# Side-chain swaps in a minibinder against an HK97 gp10 family phage protein

The target was an HK97 gp10 family phage protein from Bacillales.

Target sequence: MKNVMTIAWEIAKEGAVKFGGKVKEYFAEALKMAWSIVKLTASTTTIQLAEGSRKHKTWVAEIVGLDAKYGFNRQFINGQEDENIRGLFFTLEEGKVYDVNCAQRGREYATIRKGKVVELSQNEVKALFA

Starting binder sequence: GMPAPYLRLSPEERRMFLRRLTREMYDVFEREGIGPDEQRDLAEAAARAVPAMDAGLFLRLADEERRRRQ

Predicted complex (target, then binder):
């Protein structure tokens, strides 16, 4: 994939062609669009959790903010199964914060830093979103 | 938007990311034959797309990269 600056330059040139003016007039907005296309944290890390049951489910949710009533606003992500390997596999993005419930291991908060899972306390998560 | 993952990076990770970004930018400038005055204008335009808290750092890293290529 082309790097962010190359994409931004191409978008800015298209803007100048379509709407007139110079490339520099479009470059800031083009760069913002290019970041959306490339995604700043394109790197991901896949984790494997124990398969859950109806009573003891395994799930992962991204924490996207604080909630006055329930503590955190969350967006659940889908787990994937593998034909040859038991468990549920979740693809986590660099820098995002996750609420993790594993049927056999319990509940934890985690983030991905430099491709590695880093455990966080509830207070650390609250501080990140304060 | 893009700032959320960036905001969770450590200060060192932010600096490394911005340094890579400035190097990519000057690669584009060199490839397109952009003159010094226009390069300055474009670097300032790009800084407006960087989160405001690090726009100054971006410009400082851009100046470092420009001087490295001279």
């Amino acid at each position: 994939m082309k790097n962010v600056m190359t994409i931004a330059w191409e978008i800015a040139k298209e803007g100048a062609v379509k709407f007139g003016g110079k490339v520099k007039e479009y470059f800031a907005e083009a760069l913002k669009m290019a970041w959306s296309i490339v995604k700043l944290t394109a790197s991901t890390t896949t984790i494997q959790l124990a398969e859950g049951s109806r009573k003891h489910k395994t799930w992962v949710a991204e924490i996207v903010g604080l909630d006055a009533k329930y503590g955190f606003n969350r967006q659940f992500i889908n787990g994937q199964e593998d034909e040859n390997i038991r468990g549920l596999f979740f693809t986590l993005e660099e820098g995002k914060v996750y609420d993790v419930n594993c049927a056999q291991r319990g509940r934890e908060y985690a983030t991905i830093r430099k491709g590695k899972v880093v455990e966080l306390s509830q207070n650390e998560v609250k501080a990140l979103f304060a | 938007g893009m700032p959320a993952p960036y905001l969770r990076l450590s200060p060192e990770e932010r600096r490394m990311f911005l340094r890579r970004l400035t190097r990519e930018m000057y690669d584009v400038f060199e490839r397109e034959g952009i003159g010094p005055d226009e390069q300055r204008d474009l670097a300032e335009a790009a800084a407006r797309a960087v989160p405001a808290m690090d726009a100054g750092l971006f410009l400082r890293l851009a100046d470092e990269e420009r001087r490295r290529r001279q």

All structures and outcomes here were computed by comparing predicted complexes, and none was measured.

## Glu32 to His

Swapping binder Glu32 to His was predicted to be binding-neutral, so the starting design remained the reference for comparison. Glu32, in helix 2, lay against target Trp9. Histidine kept that contact and added a hydrogen bond to the same residue, a reminder that an extra hydrogen bond need not improve a design.

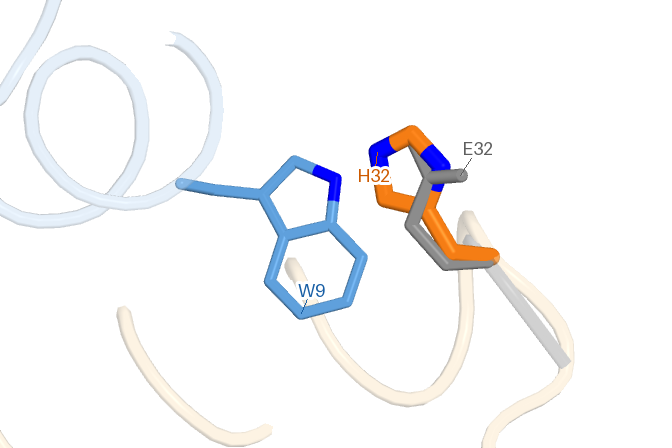
Binder Glu32 to His beside target Trp9, with the old side chain in gray, the new one in orange and the target in blue. These views use one predicted model apiece and draw its polar contacts as dashes; the text goes by what most predictions agree on, which may be fewer bonds.

## Pro5 to Glu

Binder Pro5 to Glu was assessed, and the verdict was a predicted gain. The proline, in helix 1, had only grazed target Leu40, whereas glutamate rested against target Lys39. A longer, negatively charged side chain plausibly suited this lysine-bearing loop, although no salt bridge appeared. The variant became the reference.

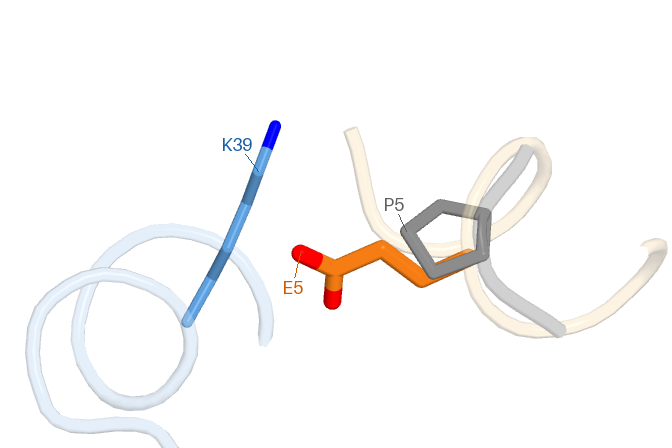
Binder Pro5 to Glu, shown with target Lys39.

## Ser10 to Val, Pro11 to Tyr and Val28 to Asp

Grafting Ser10 to Val, Pro11 to Tyr and Val28 to Asp onto the reference greatly loosened its predicted grip, and the swaps were dropped. The variant could not be placed reliably on the target. Beforehand, binder Ser10 and Pro11 had made no consistent contact, while Val28 in helix 2 sat against target Met5 and Trp9. Burying a charge against those nonpolar side chains was the likeliest problem, though it was not tested separately.

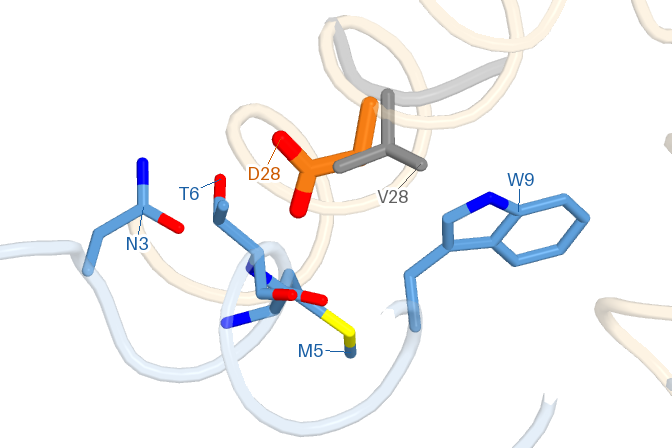
Binder Val28 to Asp, overlaid on the reference pose near target Asn3, Met5, Thr6 and Trp9.

## Gly1 to Glu

Modeled next was binder Gly1 to Glu, which appeared to leave binding unaffected. The terminal glycine had no regular partner, and glutamate only brushed target Lys32. Opposite charges that meet so loosely often contribute little, because water competes for both. The reference kept its glycine.

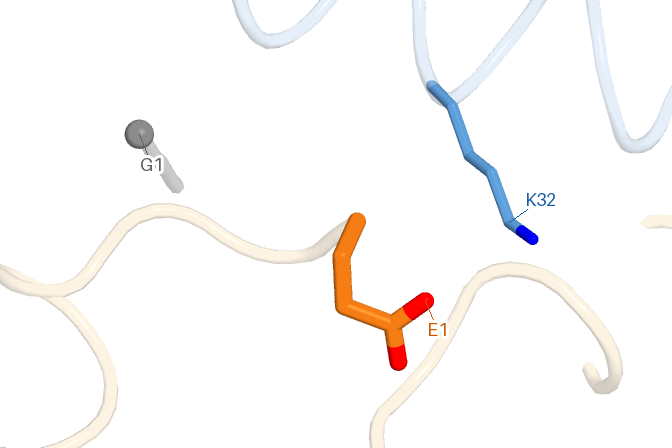
Binder Gly1 to Glu, shown with target Lys32.

## Glu12 to Phe

Binder Glu12 to Phe was computed to be neutral for binding and was not adopted. Glu12, in helix 2, had made no lasting contact. With phenylalanine the pose shifted, the ring met target Thr46, Asp82, Ile85 and Phe89, and binder Arg15 formed a salt bridge with target Asp82. The contacts did not explain why these additions brought no benefit.

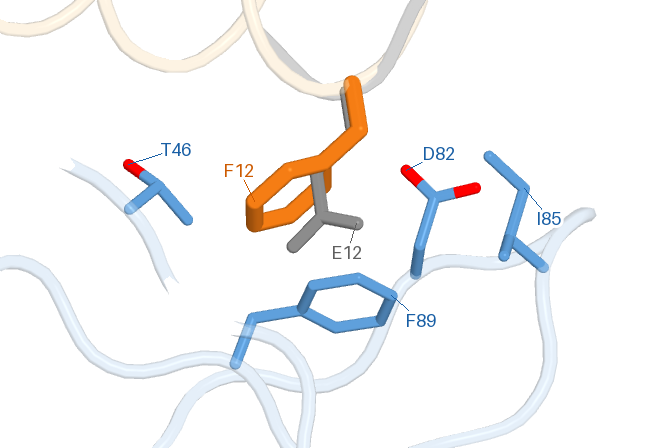
Binder Glu12 to Phe among target Thr46, Asp82, Ile85 and Phe89.

## Glu12 to Phe, Met16 to Gln and Phe17 to Val

For binder Glu12 to Phe, Met16 to Gln and Phe17 to Val, all in helix 2, the verdict was a predicted gain, and all three entered the reference. In a shifted pose, Phe12 leaned on target Lys96, and Gln16 skimmed target Gly95 where methionine had lacked a partner. Val17 touched target Leu40, whereas Phe17 had touched target Trp35.

Elsewhere, binder Met2 picked up target Lys39 and Leu40, binder Phe58 reached target Met5, and binder Glu5 left target Lys39. Since Glu12 to Phe alone had been neutral, the gain probably required at least one of the other swaps, perhaps to let the binder settle differently around target Leu40.

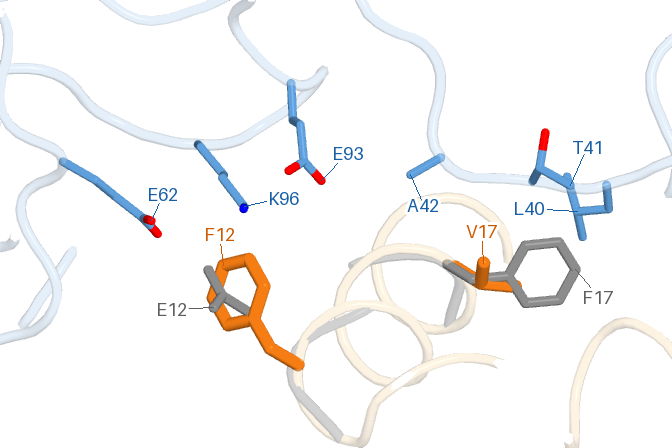
Binder Glu12 to Phe and Phe17 to Val, with target residues including Leu40, Thr41 and Lys96.

## Phe12 to Gln, Glu24 to Asn and Ala49 to Lys

Adding Phe12 to Gln, Glu24 to Asn and Ala49 to Lys to the reference sharply weakened its predicted hold, and none was kept. No trustworthy pose emerged. In the reference, binder Phe12 had contacted target Lys96, Glu24 had lain along target Asn3 and Met5, and Ala49 in helix 3 had nestled among target Ala28, Leu31 and Lys32. A long, positive lysine may have fitted badly there, but the three effects could not be separated.

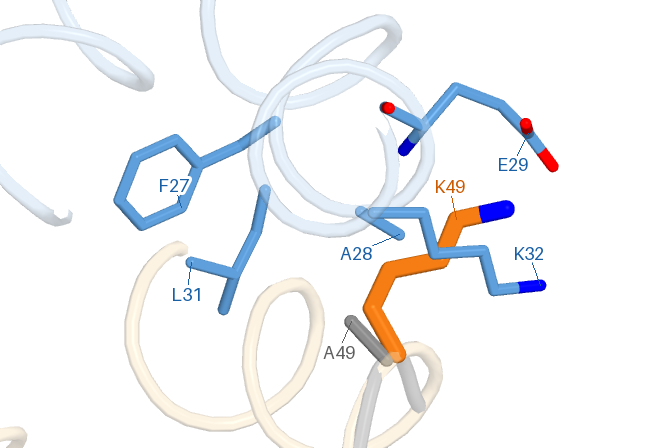
Binder Ala49 to Lys, overlaid on the reference pose near target Ala28, Leu31 and Lys32.

## Met2 to Arg, Leu21 to Arg and Leu42 to Tyr

Modeled together, binder Met2 to Arg, Leu21 to Arg and Leu42 to Tyr appeared to impair binding, so the reference stood. Met2, in the opening loop, had rested on target Trp35, Lys39 and Leu40, while Arg2 only grazed that region. Leu21 in helix 2 had touched target Val4, Met5 and Trp35, of which Arg21 kept just Val4.

In helix 3, Tyr42 retained leucine's contacts with target Trp9, Lys24 and Phe27, adding target Val23 and a hydrogen bond to the Lys24 backbone. Binder Phe12 and Val17 lost their partners. Trading nonpolar contacts for charged arginines seemed a reasonable cause, though no swap was isolated.

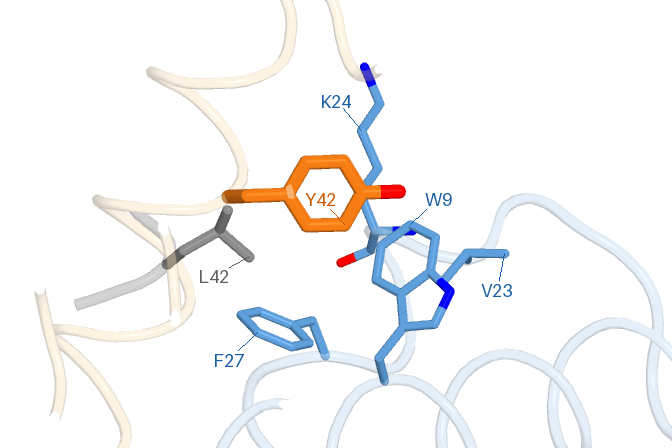
Binder Leu42 to Tyr among target Trp9, Val23, Lys24 and Phe27.

## Met2 to Pro

Binder Met2 to Pro was a predicted gain for binding and joined the reference. Proline kept target Trp35 but gave up methionine's contacts with target Lys39 and Leu40, and binder Phe12 left target Lys96. In return, binder Pro3 settled against target Trp35 and Lys39, and the backbone of binder Gly1 hydrogen-bonded to target Ser36. Proline restricts the backbone, so it may have helped by holding its neighbors in position.

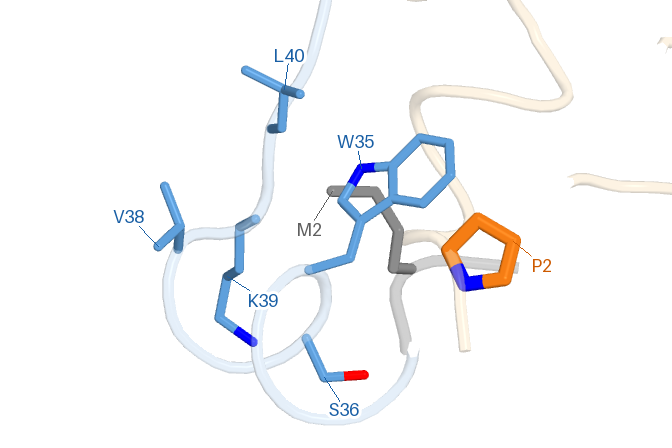
Binder Met2 to Pro near target Trp35, Ser36, Lys39 and Leu40.

## Leu9 to Pro, Leu18 to Arg and Arg20 to Met

The verdict on binder Leu9 to Pro, Leu18 to Arg and Arg20 to Met was a large predicted loss, and the variant was discarded. Its placement was too uncertain to read. Previously, loop residue Leu9 had touched target Ala42, and Leu18 in helix 2 had brushed target Trp35. Arg20 had lain against target Leu40 while hydrogen-bonding to target Ser43 and the Thr41 backbone. Methionine could not have supplied arginine's hydrogen bonds, but a distorted loop or the new charge might also have been responsible.

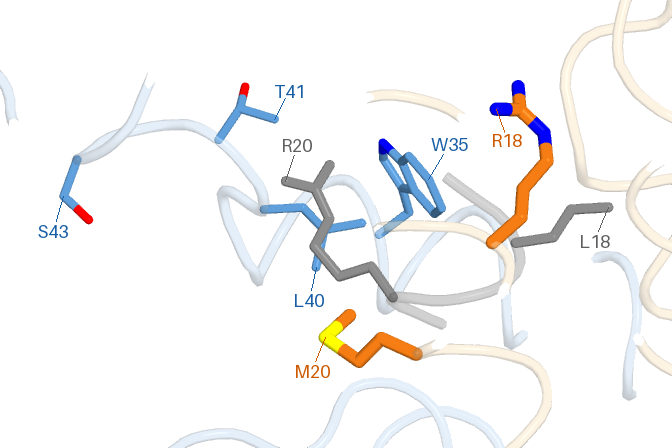
Binder Arg20 to Met and Leu18 to Arg, with target Trp35, Leu40, Thr41 and Ser43.

## Glu24 to Trp, Val28 to Tyr and Ile34 to Ser

Grafting Glu24 to Trp, Val28 to Tyr and Ile34 to Ser onto the reference severely loosened its computed grip, so the reference was retained. No dependable complex was obtained. Binder Glu24 had hydrogen-bonded to the backbone of target Val4 and Met5, Val28 had touched target Met5 and Trp9, and loop residue Ile34 had also met that tryptophan. Two bulky rings may have crowded this patch while serine removed nonpolar cover, though their shares remained unknown.

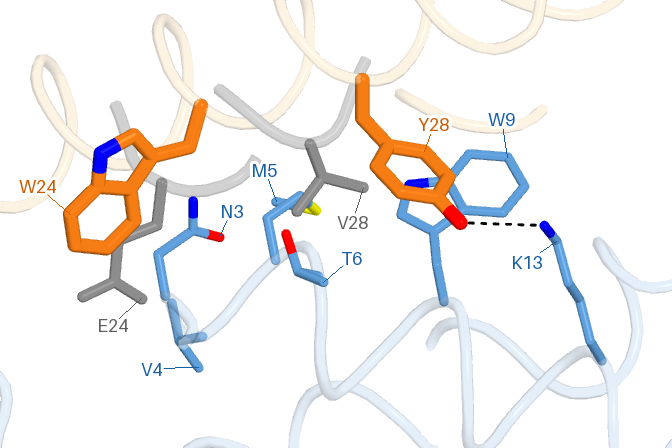
Binder Glu24 to Trp and Val28 to Tyr near target Asn3, Val4, Met5 and Trp9.

## Ala49 to Leu

Modeled alone, binder Ala49 to Leu appeared to impair binding greatly and was rejected. Leucine touched the same target residues as alanine: Ala28, Leu31 and Lys32. Farther away, binder Gly1 and Glu24 lost their hydrogen bonds to target Ser36 and Val4, respectively, and binder Arg20 came off target Leu40. This suggested that the helices met too closely here for a larger side chain, whose bulk disturbed the fit elsewhere.

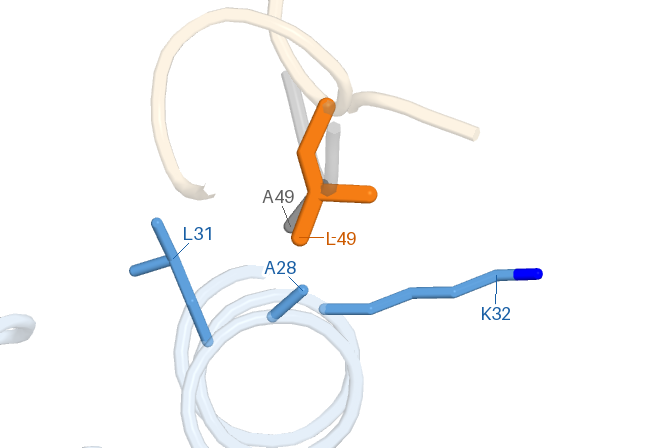
Binder Ala49 to Leu against target Ala28, Leu31 and Lys32.

## Leu21 to Phe

Binder Leu21 to Phe was a predicted loss for binding, and leucine stayed. Both side chains contacted target Val4, Met5, Trp35 and Leu40. With the ring present, binder Tyr6 gained target Leu40, but binder Pro3 lost target Trp35 and Lys39, and Gly1 lost its bond to target Ser36. The larger, stiffer side chain may have displaced the binder's opening loop.

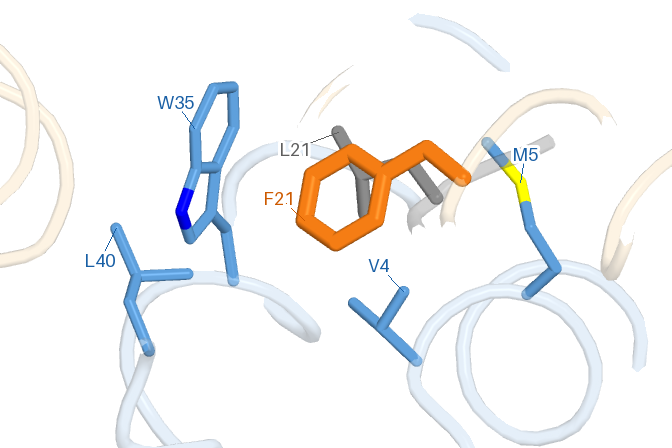
Binder Leu21 to Phe among target Val4, Met5, Trp35 and Leu40.

## Leu42 to Gln

Binder Leu42 to Gln was evaluated, and the verdict was a large predicted loss, leaving the reference unchanged. Glutamine kept target Trp9, Lys24 and Phe27 as neighbors and added Val23. Binder Phe29 reached both aromatic residues, and binder Glu32 formed a salt bridge with target Lys13, but binder Gly1, Pro3 and Glu24 lost interactions with target Ser36, Lys39 and Val4, respectively. A polar amide probably paid a price for shedding water between aromatic rings, however well it filled the space.

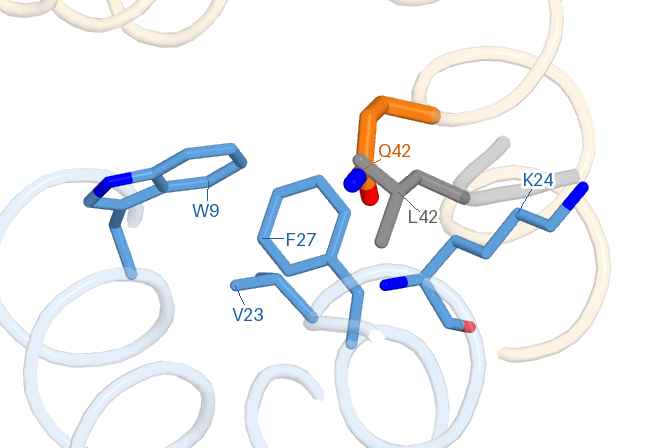
Binder Leu42 to Gln among target Trp9, Val23, Lys24 and Phe27.

## Pro51 to Ala

Introducing Pro51 to Ala into the reference greatly weakened its predicted grip, so proline was kept. This binder loop residue had rested against target Trp35, while alanine found no steady partner. Binder Val17 and Arg20 also left target Leu40, and Gly1 lost its bond to target Ser36. Proline rings sit well on aromatic side chains, and this one may also have shaped the loop.

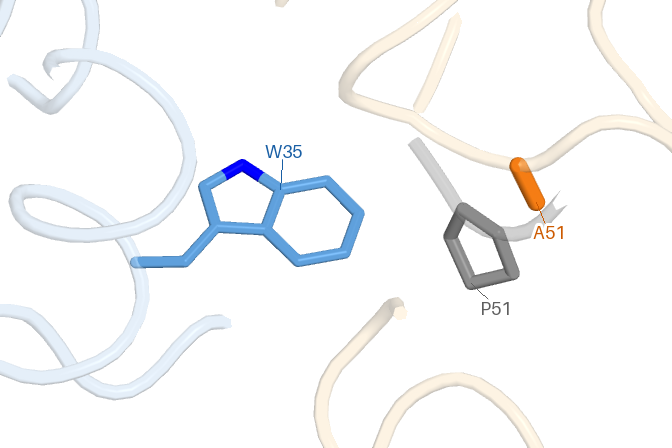
Binder Pro51 to Ala beside target Trp35.

## Ala45 to Ile

When binder Ala45 to Ile was modeled, binding appeared unaffected, and the swap was not carried forward. Alanine, in helix 3, had touched target Phe27, and isoleucine also reached target Lys24 and Ala28. However, binder Asp41 lost its contact and salt bridge with target Lys24, so gains and losses may have canceled. The bond from binder Gly1 to target Ser36 vanished here too, suggesting that its absence alone did not explain the earlier losses.

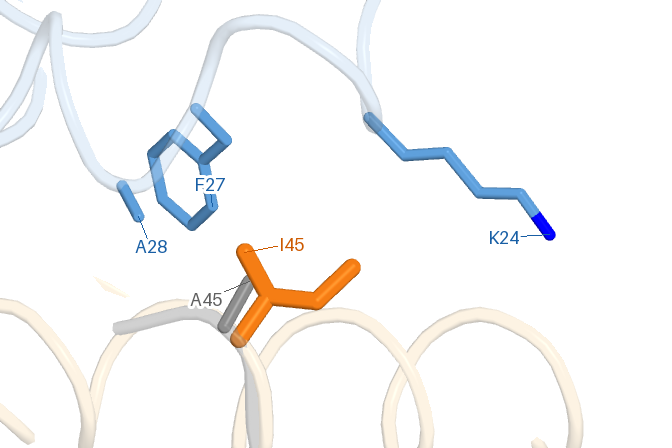
Binder Ala45 to Ile with target Lys24, Phe27 and Ala28.

## Phe12 to Glu, Arg31 to Pro and Ala49 to Leu

Together, binder Phe12 to Glu, Arg31 to Pro and Ala49 to Leu were a large predicted loss for binding and were set aside. The variant had no credible pose. Phe12 had only skimmed target Thr46 and Thr91, while Arg31 had hydrogen-bonded to target Thr6. Ala49 to Leu, facing target Ala28, Leu31 and Lys32, had already done badly alone and could have accounted for much of the result. A proline in helix 2 may have added strain.

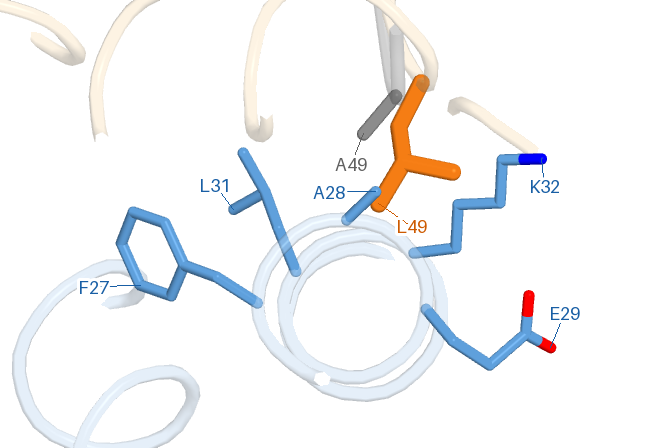
Binder Ala49 to Leu, overlaid on the reference pose near target Phe27, Ala28, Leu31 and Lys32.

## Met25 to Leu

For binder Met25 to Leu, the computed verdict was neutral, and methionine remained. Leucine preserved this helix 2 position's contact with target Met5 and added target Phe27, while binder Arg20 lost its hydrogen bond to target Ser43. The site seemed to accept either of these similarly sized nonpolar side chains.

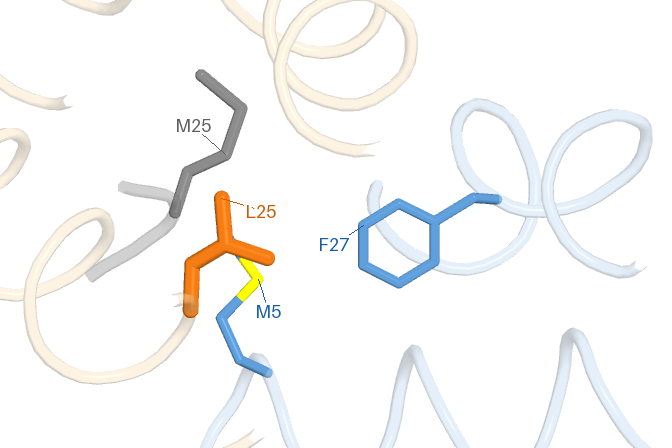
Binder Met25 to Leu with target Met5 and Phe27.

## The resulting design

The best design was the reference established by Met2 to Pro, which also carried Pro5 to Glu, Glu12 to Phe, Met16 to Gln and Phe17 to Val. Its predicted binding ranked far above that of the start, and its interface was modeled with confidence.

Final binder sequence: GPPAEYLRLSPFERRQVLRRLTREMYDVFEREGIGPDEQRDLAEAAARAVPAMDAGLFLRLADEERRRRQ

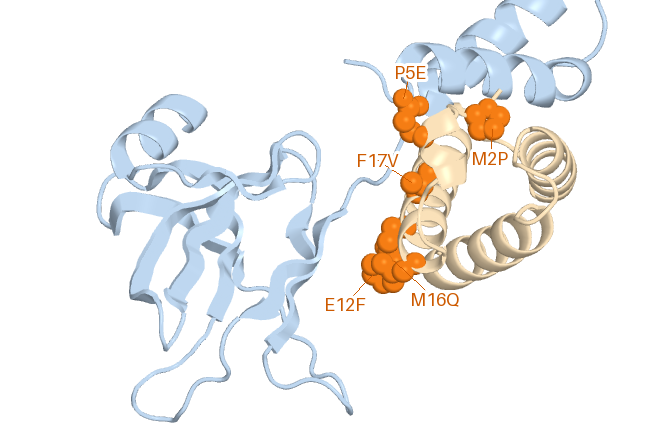
The final complex, with the target in pale blue, the binder in pale orange and side chains that differ from the start as orange spheres.

## What this target wants from a binder

The predictions favored closely fitting nonpolar cover over target Met5, Trp9, Phe27 and Trp35. On the binder, that meant leucine at 21 and 42, methionine or leucine at 25, and alanine at 49, while position 45 accepted alanine or isoleucine. Binder Val28 and Ile34 completed this surface, although they were changed only in combinations.

Around target Trp35 and the following loop, the models favored binder prolines at 2 and 51, supported by Pro3, Glu5 and, as part of a group of swaps, Val17. Binder Arg20, Glu24 and Arg31 supplied hydrogen bonds that seemed worth preserving, though none was tested alone.

The predictions argued against extra bulk at binder positions 21 and 49, a polar amide at 42 and removal of Pro51, and less certainly against charge at 21 or 28. They favored preserving the snug nonpolar fit over simply adding contacts around its edge.